Designing a nanobody against an OB-fold protein

Our target is an OB-fold nucleic acid binding domain-containing protein from Enterobacteriaceae, or possibly one domain of it. Here is its sequence: RYEDRTQLYKIGDLLPAIYATVEGEVLNCNISFGGRRMMTCQISDGTGILTMRFFNFNAAMKNSLATGRRVTAYGEIKRGNHGAEIIH

Our binder is a nanobody, which starts out as: QVQLVESGGGLAKPGGSLRLSCVATGTVSGLDVMGWYRQAPGKDRELVAEIIGDWLKRYADSVKGRFTISRDDAKNAVYLQMSDLKSEDTAVYYCNIKMESRVGGRIGDRQYWGQGTRVTVSS

This is the structural model for those sequences.
Amino acid sequence: RYEDRTQLYKIGDLLPAIYATVEGEVLNCNISFGGRRMMTCQISDGTGILTMRFFNFNAAMKNSLATGRRVTAYGEIKRGNHGAEIIH
Amino acid sequence: QVQLVESGGGLAKPGGSLRLSCVATGTVSGLDVMGWYRQAPGKDRELVAEIIGDWLKRYADSVKGRFTISRDDAKNAVYLQMSDLKSEDTAVYYCNIKMESRVGGRIGDRQYWGQGTRVTVSS
Repeated sequence: RYEDRTQLYKIGDLLPAIYATVEGEVLNCNISFGGRRMMTCQISDGTGILTMRFFNFNAAMKNSLATGRRVTAYGEIKRGNHGAEIIH
Repeated sequence: QVQLVESGGGLAKPGGSLRLSCVATGTVSGLDVMGWYRQAPGKDRELVAEIIGDWLKRYADSVKGRFTISRDDAKNAVYLQMSDLKSEDTAVYYCNIKMESRVGGRIGDRQYWGQGTRVTVSS
């Protein structure tokens, strides 16, 4: 069956290898320069923390992900070092 | 440079629906932030919705669950589907694009605004 993009998941219920839409508040959004320039943003809905990683990003995008803003995000859930993550 | 042309505004009854469209001239990236703002008479301009790619959306609390933002990058377009319209939705609606300035030693945003499309919800 098709994945239902309109169904919201609780972040605490996320499992790897599914596509999910979540809504949460941005906790932080940071840029790192290790092997490749990357922006890492964490959001929470009170049931867990989802990490979003972006390898292609810009200043406008970072400004939209300011701490405290509520966002709706969609993507494939992967297992990361710090729990569930979506990679863009 | 980018120019934005809004359409789809007009008169609606409470509970009705309208679909706003905004078409950009020039190339728009999936990393650009596209959105809709509105301004009612005597009030400040406020965010209604914004979208990055097709996977990250933000809505004003007053419209969440009633309005849906979407984009079509092949057409350089952003849309606002407005449902369950209320009199407080009466405003001029403006399309907005925020684009990256050059990255390197300098950081900044470029913004472009449409001229607006009027939405009136009559009781």

Numbering runs sequentially along each chain, not by an antibody scheme. The target site takes in a loop around N56 to N58, a short helix from A59 to S64, and strands carrying F54, R69 to Y74, and H88. The nanobody's CDR2 pairs backbone to backbone with target T72 and Y74, while CDR1 and CDR3 meet the loop and helix.

Every structure and effect we discuss comes from computer prediction, not from measurement. Each candidate makes one or more changes to the binder and is compared with the current lead, at first the starting design.

Were the binder to take on L31->E/R58->K, the predicted result would be a loss of binding. In CDR1, the glutamate keeps leucine's contacts with target N56 and F57 and adds M61, but it brings a charge to partly greasy surroundings. In CDR2, the lysine stops packing against target R69 while still holding a positive charge near it. Either could be the cost, and we keep the starting design.

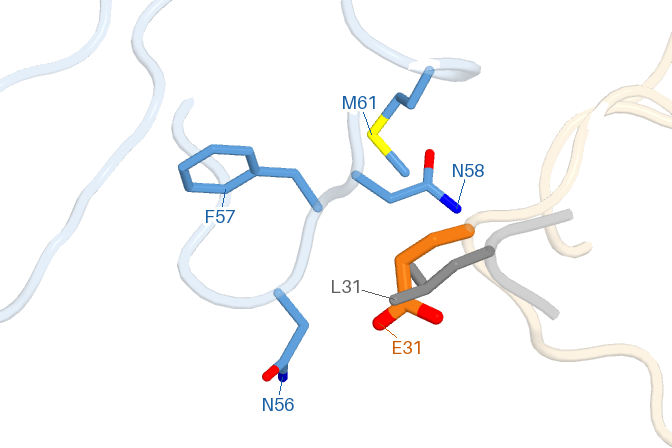
L31->E beside target N56, F57, N58 and M61, with the old side chain gray, the new one orange and the target blue. The close-ups each come from a single predicted structure, whose polar contacts are dashed; the text counts only contacts that most of the models share.

If we introduce V33->I/K98->Y, the prediction is much looser binding. Binder V33, in CDR1, rests on target A60, which K98 in CDR3 only grazes. Both replacements are bulkier and may crowd the helix, but no reliable complex emerges to check that against.

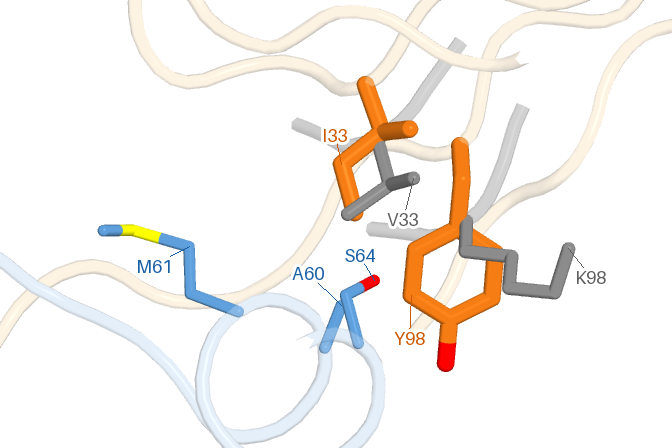
V33->I/K98->Y with target A60, M61 and S64.

Next we compare E50->R/L56->F/D109->G with the current lead, and the computed outcome is strongly negative. Again the binder finds no convincing placement. In the lead, binder E50 and D109 hydrogen-bond to target S64 and N63, and L56 lies against target L65, V71 and A73. With all of these disturbed together, we cannot assign the blame.

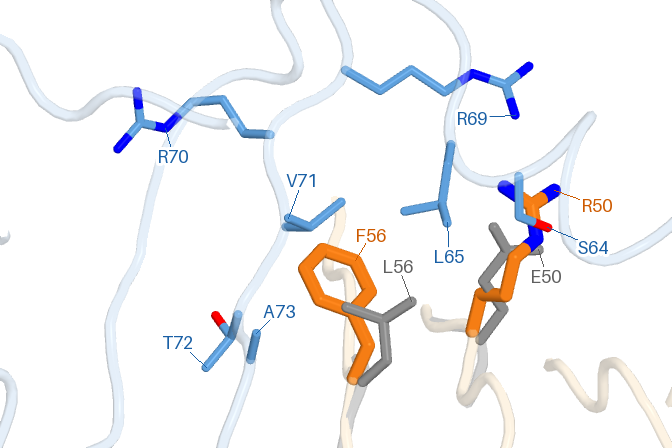
L56->F/E50->R laid onto the earlier design's pose, with target S64, L65, R69, V71 and A73.

With R58->I/D109->E, the binder is expected to bind much more tightly. The arginine held a positive charge next to target R69. Isoleucine removes it and packs against target S64, R69 and V71, and binder E50 now forms a salt bridge with R69. In CDR3, E109 reproduces the aspartate's contacts with target A60 and N63. The contacts suggest position 58 matters more, though it is not tested alone. This becomes the current lead.

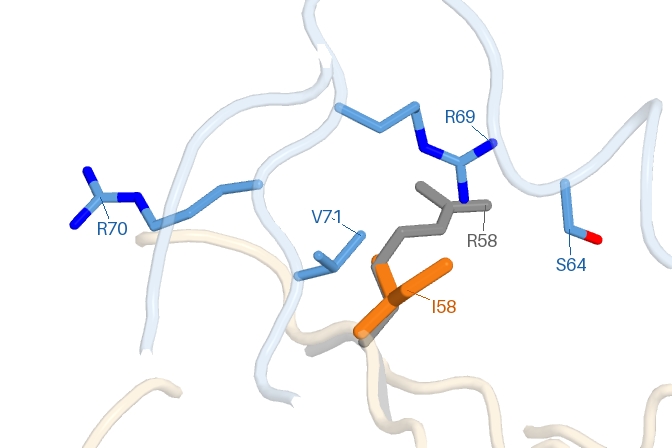
R58->I with target S64, R69, R70 and V71.

For this binder, W55->F is predicted to help binding. The smaller CDR2 ring gives up packing on target Y74 but keeps the backbone bond to it, and still touches target F54, M61 and H88. Its neighbor, binder L56, trades target V71 for M52 and F54, so the slimmer ring may let this stretch settle more snugly. We carry the change forward.

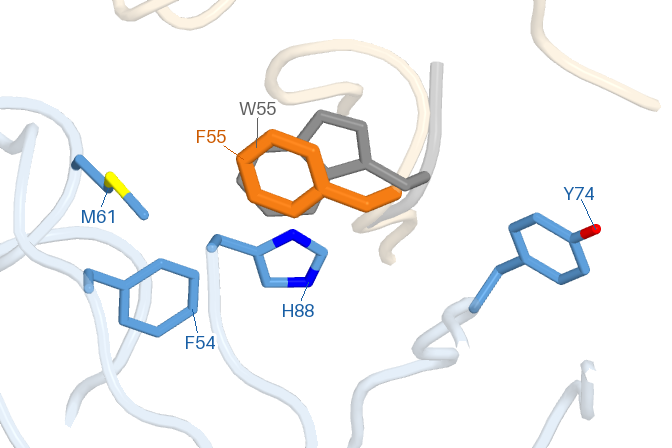
W55->F with target F54, M61, Y74 and H88.

Were we to make K57->E, we would expect essentially no change in binding. This CDR2 residue bonds to target T72 through its backbone both before and after, which probably explains why reversing its charge matters so little. The lead keeps its lysine.

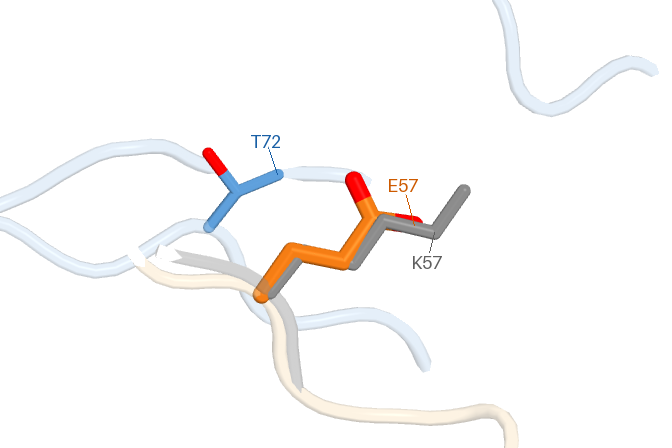
K57->E with target T72.

If we introduce F55->M/K57->Q/I58->E, what we see in the prediction is much looser binding. The backbone pairing survives, but the methionine touches only target Y74, abandoning F54, M61 and H88. The glutamate gains a salt bridge with target R69 and loses S64 and V71. It seems that a new charge pair cannot make up for so much lost packing.

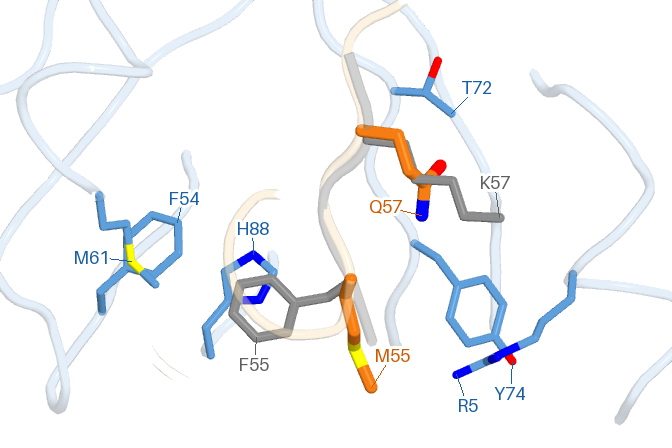
F55->M/K57->Q with target F54, M61, T72, Y74 and H88.

Set against the current lead, S101->T gives a computed outcome that is about flat. Neither side chain at this CDR3 position makes lasting contact with the target, so the extra methyl group has little to act on. We stay with serine.

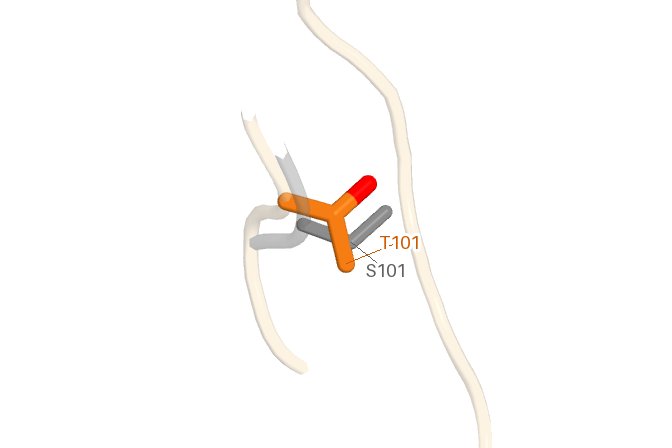
S101->T, with no target residue close enough to be drawn.

With G53->F/M99->R/R110->K, the binder is expected to bind more tightly. Where glycine in CDR2 made no stable contact, a ring now lies against target F54, M61 and H88. Binder F55 shifts from target M61 to Y74, and binder V33 and I52 pick up target M61 and L65. In CDR3, position 99 still only brushes target A60, and 110 stays clear. Filling the hydrophobic patch is the likeliest explanation, and all three changes enter the lead.

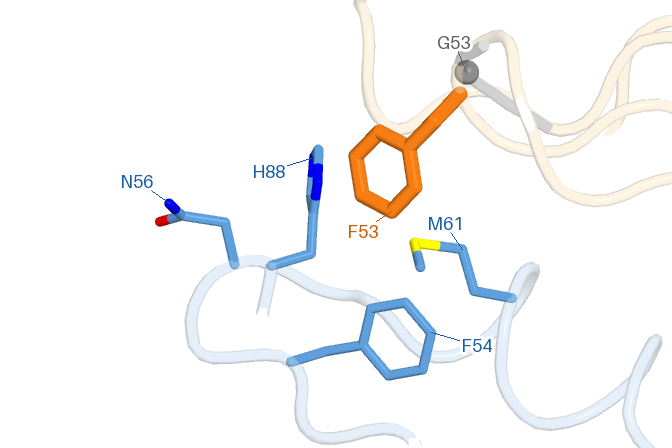
G53->F with target F54, N56, M61 and H88.

For this binder, F53->I/F55->L/I58->P is predicted to hinder binding severely. The isoleucine and proline touch the same target residues as their predecessors, while the leucine loses target F54, and binder L31 loses target F57. These losses look modest for so large a drop. Aliphatic side chains may fit less closely than rings, and proline may strain the backbone beside the paired strand.

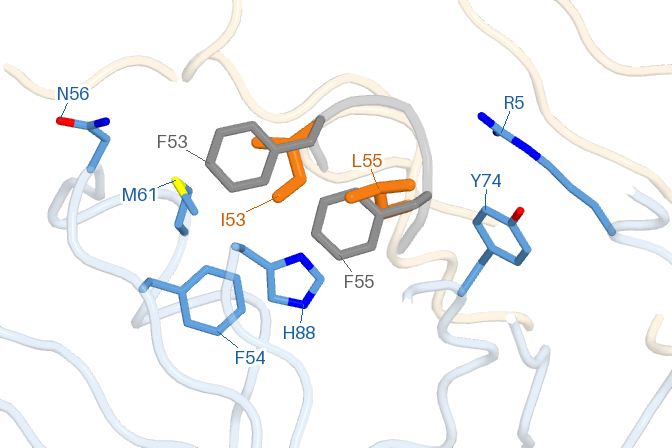
F55->L/F53->I with target F54, M61, Y74 and H88.

Were the binder to take on L31->Y/I52->M/E100->D, the modelled result would be a loss of binding. The tyrosine adds packing on target N58, the methionine in CDR2 adds target S64, and the aspartate in CDR3 adds a hydrogen bond to the backbone of target A60. Binder F53 does slip off target H88, but the contacts do not clearly explain the decline.

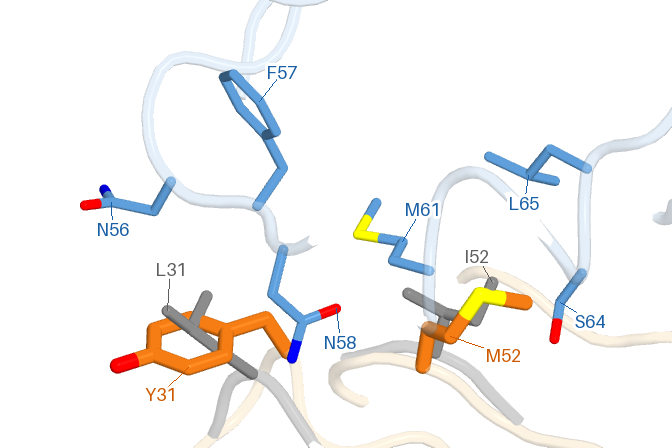
L31->Y/I52->M with target N56, F57, N58, M61, S64 and L65.

If we introduce F53->Y, predicted binding holds about steady. The ring stays on target M61 and leaves F54 and H88, while the tyrosine hydrogen-bonds to the backbone of target N56. Binder D54 gains a salt bridge with target R5, and binder L31 loses its backbone bond to target N58. Gains and losses appear to cancel, and we keep phenylalanine.

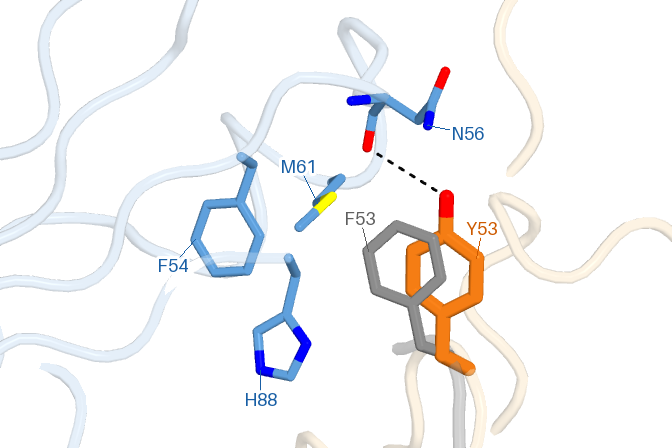
F53->Y with target F54, N56, M61 and H88.

Now we compare L31->Y/F53->G/E109->Y with the current lead, and the computed outcome is negative. Glycine gives up the ring's contacts with target F54, M61 and H88, and Y31 lacks leucine's contact with target F57. Y109 keeps the bond to target N63 and spreads over A59 and A60, but binder E50 loses its salt bridge with target R69. Extra contact on the helix apparently does not repay these losses.

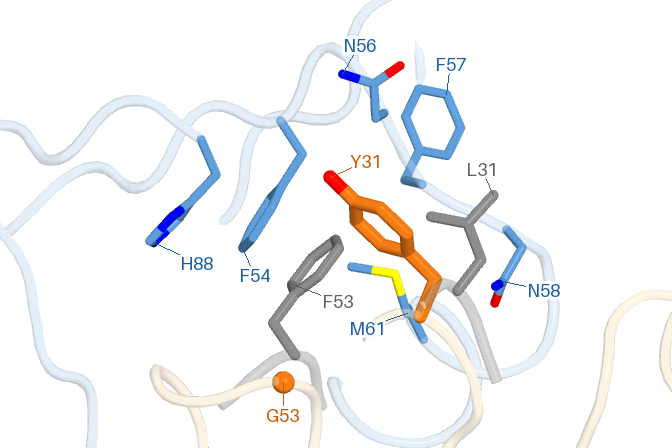
L31->Y/F53->G with target F54, N56, F57, N58, M61 and H88.

With E100->L/E109->H, the binder is expected to bind far less tightly. In the lead, these CDR3 glutamates hydrogen-bond to the backbone of target A59 and to N63. E100 sits at the start of the helix, where exposed amides generally welcome a negative charge, and leucine cannot accept such a bond. That reading stays tentative, because this candidate yields no dependable structure for the complex.

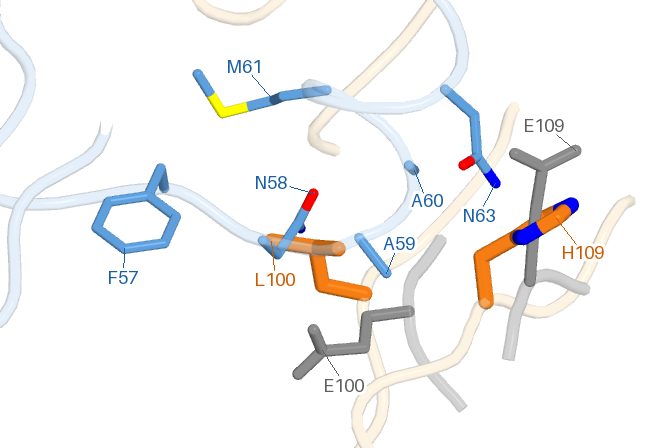
E100->L/E109->H laid onto the earlier design's pose, with target N58, A59, A60 and N63.

For this binder, F53->L/K57->T/I58->R is predicted to hinder binding. The leucine reaches the same target residues as the ring did, and the threonine keeps the backbone bond to target T72. The arginine, however, returns a positive charge to the side of target R69, and binder E50 loses its salt bridge there. Repulsion is a plausible cause, mirroring what we saw when that arginine was removed.

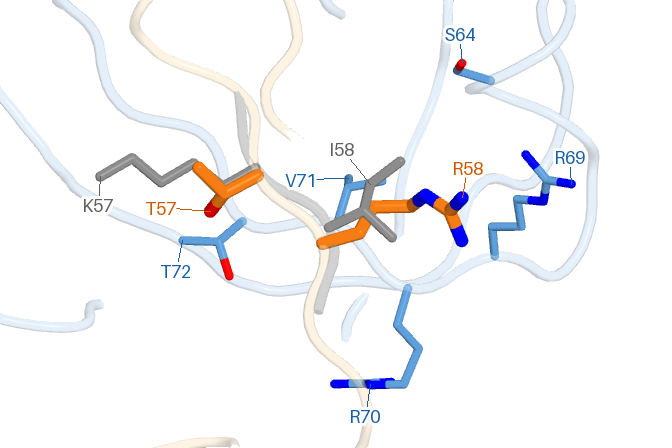
I58->R/K57->T with target S64, R69, R70, V71 and T72.

Were we to make F53->L/F55->W/K57->A, the expected result would be a loss of binding. Tryptophan adds target M52 and A73 and a hydrogen bond to H88, and alanine preserves the backbone pairing. But the leucine misses target H88, and binder L31 loses target F57. The larger ring may displace its neighbors, in line with the earlier preference for phenylalanine at 55.

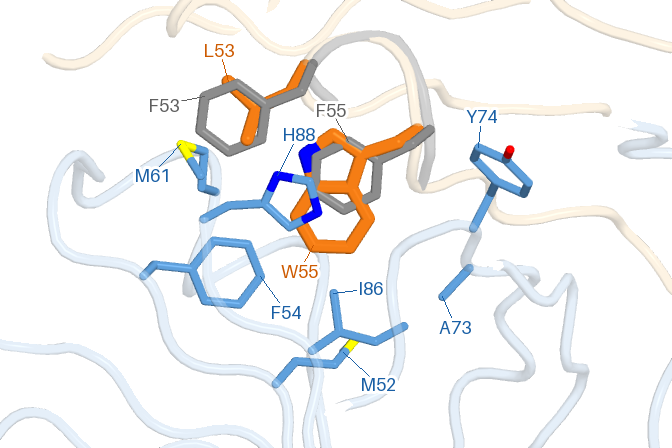
F55->W/F53->L with target M52, F54, M61, A73, Y74 and H88.

If we introduce L56->N, the prediction is much looser binding. The leucine nestles among target M52, F54, L65 and A73, whereas asparagine only skims that surface. Binder F53 also loses target H88, F55 loses target F54, and L31 loses target F57. Since this change comes alone, we can infer that a polar amide suits this greasy pocket poorly and unsettles the packing around it.

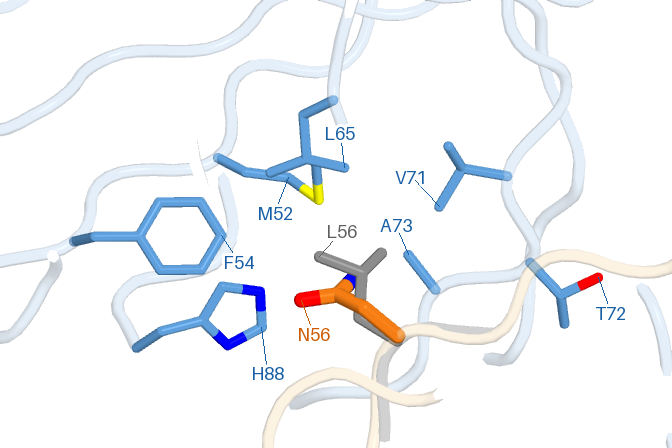
L56->N with target M52, F54, L65, V71, A73 and H88.

The best design overall therefore carries G53->F/W55->F/R58->I/M99->R/D109->E/R110->K. It has a confidently modelled interface and is predicted to bind much more tightly than the starting design.

Its sequence is: QVQLVESGGGLAKPGGSLRLSCVATGTVSGLDVMGWYRQAPGKDRELVAEIIFDFLKIYADSVKGRFTISRDDAKNAVYLQMSDLKSEDTAVYYCNIKRESRVGGRIGEKQYWGQGTRVTVSS

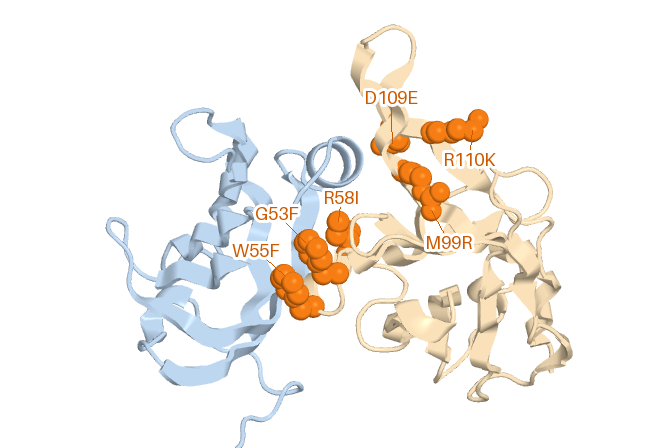
The whole final complex, with the target pale blue, the binder pale orange and the side chains that differ from the start as orange spheres.

So what does this target want? The predictions favor a hydrophobic CDR2 paired with the target's strand at T72 and Y74. Binder position 56 wants a nonpolar side chain, with leucine the best seen, for the pocket of target M52, F54, L65 and A73. Binder positions 53 and 55 favor aromatic rings over target F54, M61, Y74 and H88: phenylalanine or tyrosine at 53, and phenylalanine ahead of tryptophan at 55. At 58, isoleucine covers target V71 and appears to leave R69 free to pair with binder E50.

Around that core, the favored design keeps binder L31, V33 and I52 against the target's loop and helix, with E100 and E109 accepting hydrogen bonds from it, although none of these is tested alone. Binder positions 57 and 101 tolerate the single changes tried. The predictions argue against a polar residue at 56 and, from combined changes, against a positive charge at 58, giving up the rings at 53 and 55, or replacing both CDR3 glutamates. They also caution us against trusting added contacts alone, since several candidates gain them and are still expected to bind less well.